Side-chain edits in a nanobody designed against a thioredoxin-like fold protein

The target was a thioredoxin-like fold domain-containing protein from Actinomycetes.

Target sequence: MIFRVAERLRPSDDASHLLARPVDPRRDHIAGPVDAPLTMVEYGDYQCDFCLRASGAIDEVRHALGDELRYVWRHAPLEHHHPNAVAAAEASEAAARQGAFFAYGKTLMTDQDRQLPSDIIRRAEELGLDVDQFSDDLASAEVSARVRDDMLDAEAMDITAVPTFYVNGRRLVGPHDAQTLIRQLRATDPRVS

Starting nanobody, numbered sequentially along the chain: QVKLEESGGGSVQTGGSLRLTCAASGRAFIVYSFGWFRQAPGKEREFVSGIGALDGTTGYADSVKGRFTISRDNAKNTVDLQMNSLKPEDTAIYYCAAENYADYSGSPRSYKYWGQGTQVTVSS

All structures and binding effects here were model predictions, and experiments might show otherwise.

The first step put histidine in place of Glu99 and arginine in place of Tyr101, both in the binder's CDR3. Glu99 had formed a salt bridge with target Arg62, while Tyr101 had lain against target Ala31, Arg62, Tyr71 and Phe102 and hydrogen-bonded to Asp59. The pair was predicted to make the binder less sticky than the starting design, which remained the reference. No reliable pose emerged. Removing an acid and adding a positive charge beside Arg62 was plausibly unfavorable, though the edits could not be separated.

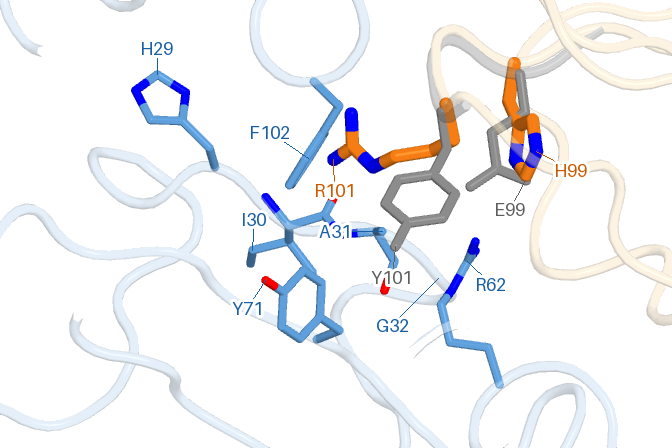
Arginine for Tyr101 and histidine for Glu99, overlaid on the earlier pose near target Ala31, Arg62, Tyr71 and Phe102, with old side chains gray, new ones orange and target residues blue. The close-ups each come from a single predicted structure, whose polar contacts are dashed; the text counts only contacts that most of the models share.

The second step combined threonine in place of Asn100, which had hydrogen-bonded to the backbone of target Gly99, with arginine in place of Tyr101. Introduced into this binder, the edits were a predicted setback for binding. The model could not place the variant with confidence. Threonine may have missed the backbone bond, or arginine may have suited the partly aromatic site poorly.

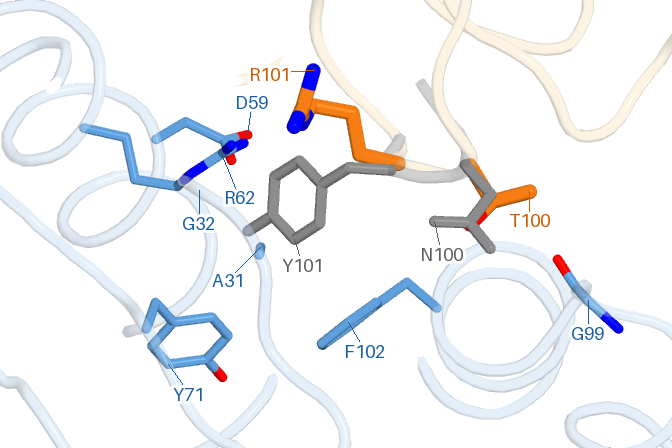
Arginine for Tyr101 and threonine for Asn100, overlaid on the earlier pose near target Arg62, Tyr71, Gly99 and Phe102.

Next came tyrosine in place of Leu54, a CDR2 residue that had rested against Lys106 on a target helix. This yielded a binder expected to grip less firmly than the reference. Its pose was uncertain, but a rigid ring may have fitted the helix surface less well than leucine.

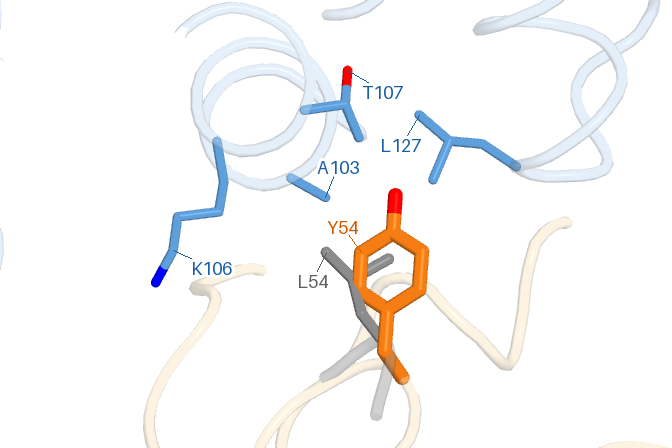
Tyrosine for Leu54, with target Ala103, Lys106, Thr107 and Leu127.

The fourth step put aspartate in place of Arg109. This CDR3 arginine had touched target Pro33, formed salt bridges with Asp35 and Asp67, and hydrogen-bonded to the Asp67 backbone. The computed affinity trailed that of the reference. No dependable pose was found, but reversing the charge probably turned attraction to these acidic loops into repulsion.

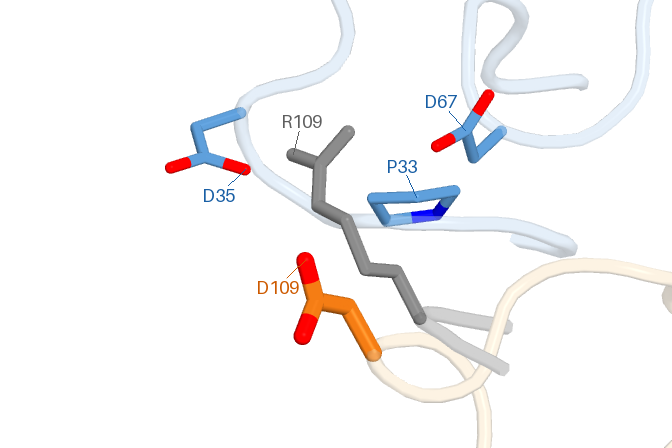
Aspartate for Arg109, with target Pro33, Asp35 and Asp67.

Aspartate was then tried in place of Ser107, a CDR3 residue that had sat against target Gly66 and Asp67 and hydrogen-bonded to the latter's backbone. The model output indicated impaired binding. The variant had no well-defined pose, and an added negative charge beside Asp67 was again the likely difficulty.

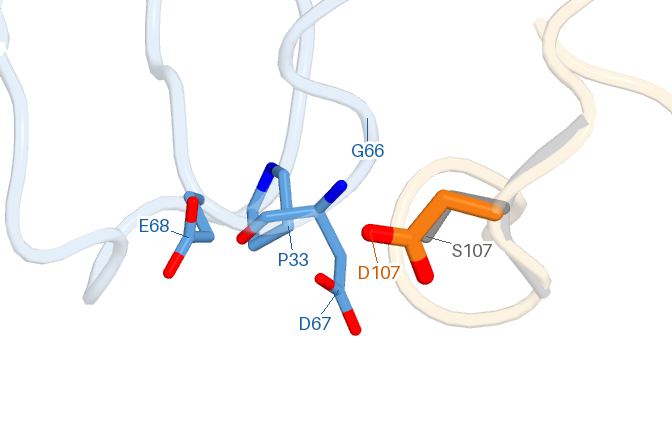
Aspartate for Ser107, overlaid on the earlier pose near target Gly66, Asp67 and Glu68.

The sixth step put arginine in place of Ile30, a CDR1 residue that had leaned on target Leu127. The edit was predicted to render the binder stickier, and the variant became the reference. Arginine kept the Leu127 contact and added a hydrogen bond to the backbone of target Glu126, although binder Leu54 lost touch with Lys106. The long side chain apparently supplied both a nonpolar stem for the leucine and a polar tip for the backbone.

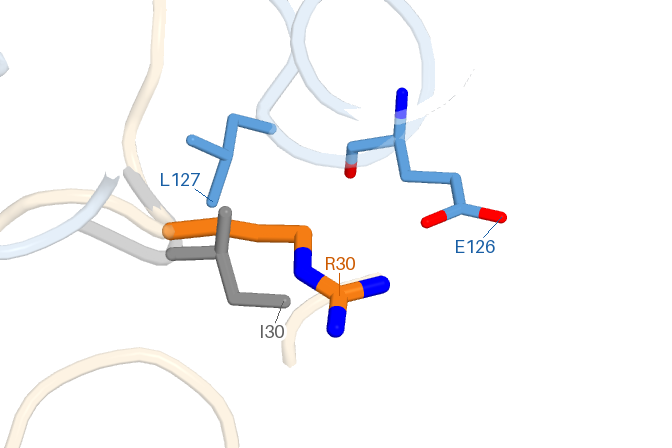
Arginine for Ile30, with target Glu126 and Leu127.

Histidine in place of Tyr101 followed. In this reference, the tyrosine had nestled among target Ala31, Arg62, Tyr71 and Phe102. The edit was a large setback for predicted binding and left no trustworthy pose. A smaller, more polar ring presumably filled the site less well.

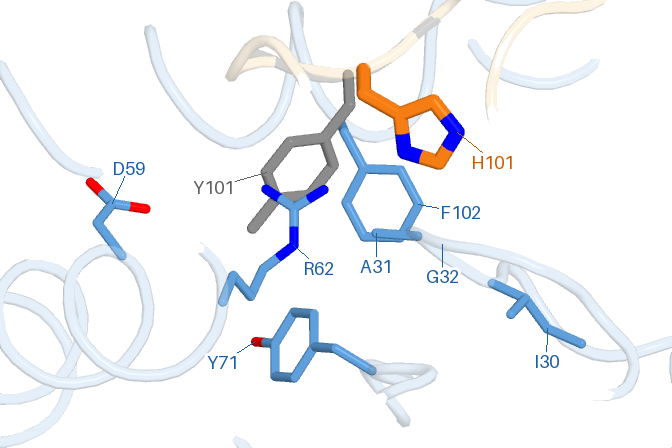
Histidine for Tyr101, with target Ala31, Asp59, Arg62, Tyr71 and Phe102.

The eighth step paired glutamate in place of Asn100, which had touched and hydrogen-bonded to target Gly99, with serine in place of Tyr101 at the site just described. This yielded a binder expected to grip far less firmly than the reference, and its position was unresolved. Serine would have left much of the tyrosine's space empty, and glutamate cannot donate a side-chain hydrogen bond as asparagine can. Either could have contributed.

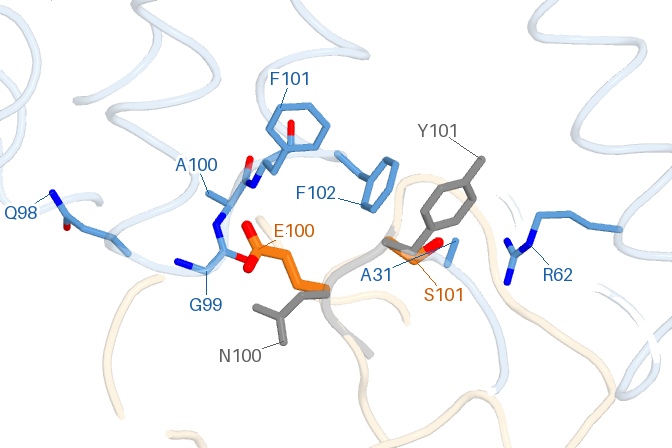
Glutamate for Asn100 and serine for Tyr101, overlaid on the earlier pose near target Ala31, Arg62, Gly99 and Phe102.

The ninth step put asparagine in place of Tyr101 and arginine in place of Tyr104, a CDR3 residue that had lain against target His63. The modelled affinity fell below that of the reference. No reliable pose was obtained, and although lost aromatic packing was a plausible cause, the share of each edit was unknown.

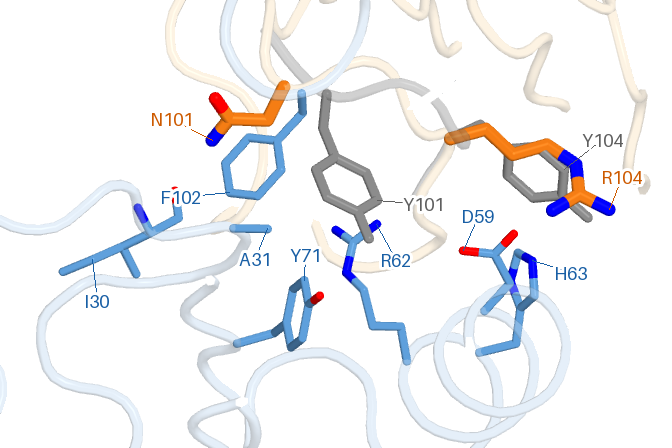
Asparagine for Tyr101 and arginine for Tyr104, overlaid on the earlier pose near target Arg62, His63, Tyr71 and Phe102.

The tenth step combined isoleucine in place of Leu54, which by then touched target Leu127, with glutamine in place of the binder's Ala102, a CDR3 residue lying against target Lys106. The model indicated improved binding, and both edits were carried into the reference. Isoleucine contacted target Ala103 instead, while glutamine retained Lys106. The longer glutamine may have covered more of the helix, but this step alone could not credit either edit.

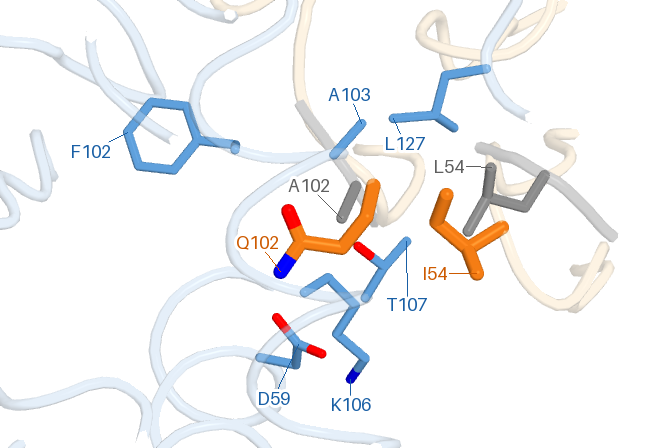
Isoleucine for Leu54 and glutamine for Ala102, with target Phe102, Ala103, Lys106 and Leu127.

Histidine was then tried in place of Tyr101 on this background, where the tyrosine had its usual packing partners and a hydrogen bond to target Asp59. The edit was predicted to make the binder much less sticky. The pose was again uncertain, and histidine probably lacked the size both to fill the site and to reach Asp59.

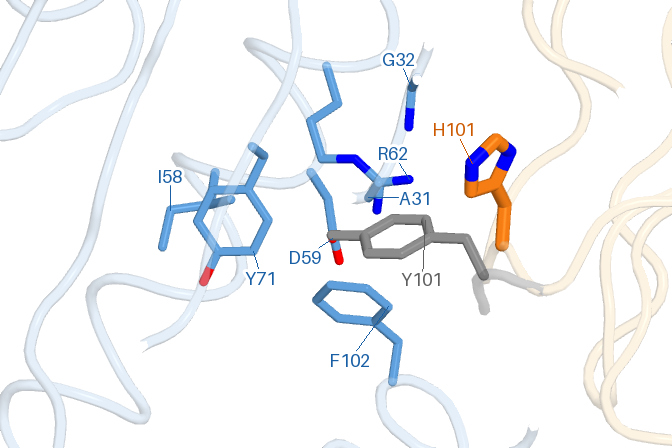
Histidine for Tyr101, with target Ala31, Ile58, Asp59, Arg62, Tyr71 and Phe102.

The twelfth step put threonine in place of Asn100 and phenylalanine in place of Tyr101, residues that had hydrogen-bonded to the target's Gly99 backbone and Asp59, respectively. Together they were a large setback for computed binding, and the model settled on no convincing pose. Phenylalanine kept the ring but lacked the hydroxyl, so both bonds may have been lost. The pairing left open whether phenylalanine alone would be tolerated.

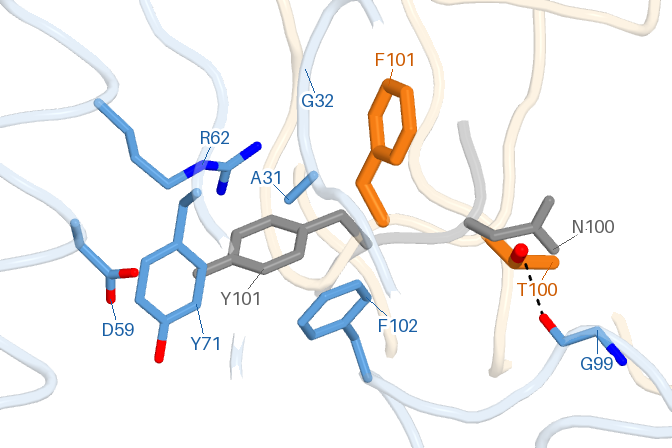
Phenylalanine for Tyr101 and threonine for Asn100, with target Asp59, Arg62, Tyr71, Gly99 and Phe102.

Phenylalanine was next put in place of Ile54, which had rested on target Ala103. This gave a binder predicted to grip less firmly than the reference, even though the ring touched target Lys106 and Thr107 as well as Ala103. The contacts did not explain the result, but the earlier tyrosine also suggested that rings fitted poorly here.

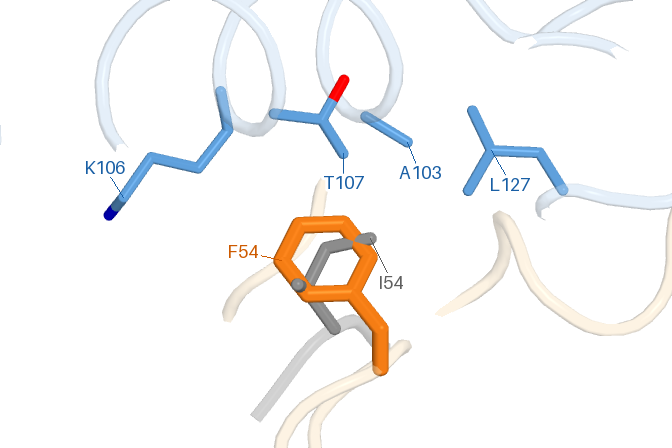
Phenylalanine for Ile54, with target Ala103, Lys106, Thr107 and Leu127.

The fourteenth step put phenylalanine in place of Ala28, a CDR1 residue that had only grazed target Leu127, Gly128 and Leu129. The expected affinity trailed that of the reference by a wide margin. The ring lay against target Gln98, Gly128 and Leu129. Binder Arg27 lost a hydrogen bond to the Gly128 backbone but gained a salt bridge with Asp130, and binder Arg109 gained one with Asp67. The added bulk may have displaced CDR1, though these contacts did not account for so large a decline.

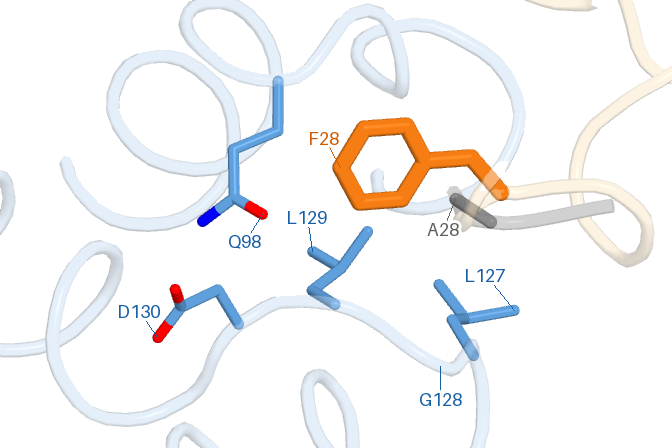
Phenylalanine for Ala28, with target Gln98, Leu127, Gly128, Leu129 and Asp130.

The fifteenth step restored leucine in place of Ile54, whose contact had been target Ala103. The model output indicated improved binding, and the variant became the reference. Leucine lay along target Ala103, Lys106 and Thr107. Phenylalanine had reached the same residues, so leucine's advantage probably came from its shape and flexibility. This variant also differed from the sixth-step design only by Gln102, which pointed to glutamine as the useful edit of the tenth step.

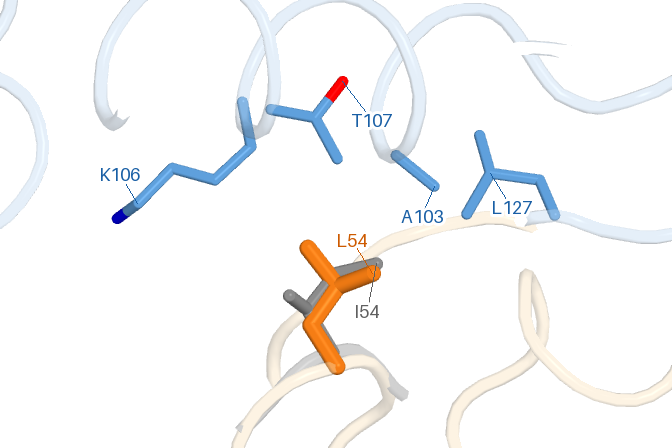
Leucine for Ile54, with target Ala103, Lys106, Thr107 and Leu127.

This design was the best overall, differing from the start by arginine in place of Ile30 and glutamine in place of Ala102. Its predicted binding was far better than that of the start, although the modelled interface was only moderately certain.

Final sequence: QVKLEESGGGSVQTGGSLRLTCAASGRAFRVYSFGWFRQAPGKEREFVSGIGALDGTTGYADSVKGRFTISRDNAKNTVDLQMNSLKPEDTAIYYCAAENYQDYSGSPRSYKYWGQGTQVTVSS

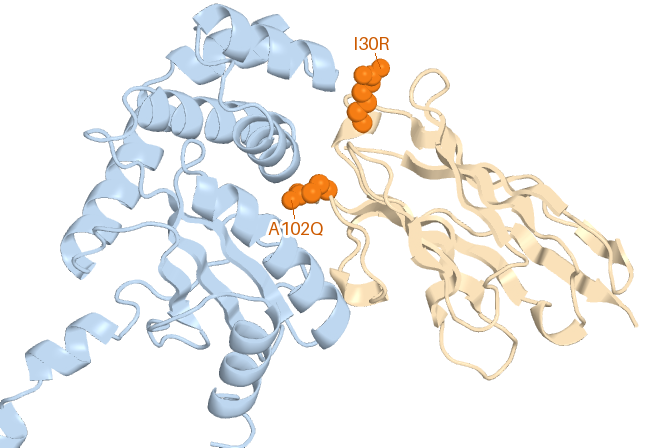
The whole final complex, with the target pale blue, the binder pale orange and the side chains that differ from the start as orange spheres.

The predictions favored an interface built around binder Tyr101, with its ring among target Ala31, Arg62, Tyr71 and Phe102 and its hydroxyl toward Asp59. Every variant that replaced it fared worse, though only histidine was tested alone. Binder Glu99 paired with target Arg62, Asn100 bonded to the Gly99 backbone and Tyr104 rested on His63, but these were changed only alongside Tyr101, so their individual importance remained uncertain.

Around that center, the model preferred arginine at binder position 30 for target Glu126 and Leu127, glutamine at 102 against target Phe102 and Lys106, and leucine at 54 along the same helix. Facing the acidic loops bearing target Asp35 and Asp67, it favored keeping the positive Arg109 and the small, neutral Ser107. It disfavored aspartate at either of those positions, aromatic rings at 54 and bulky phenylalanine at 28, and additional contacts did not by themselves bring better predicted binding.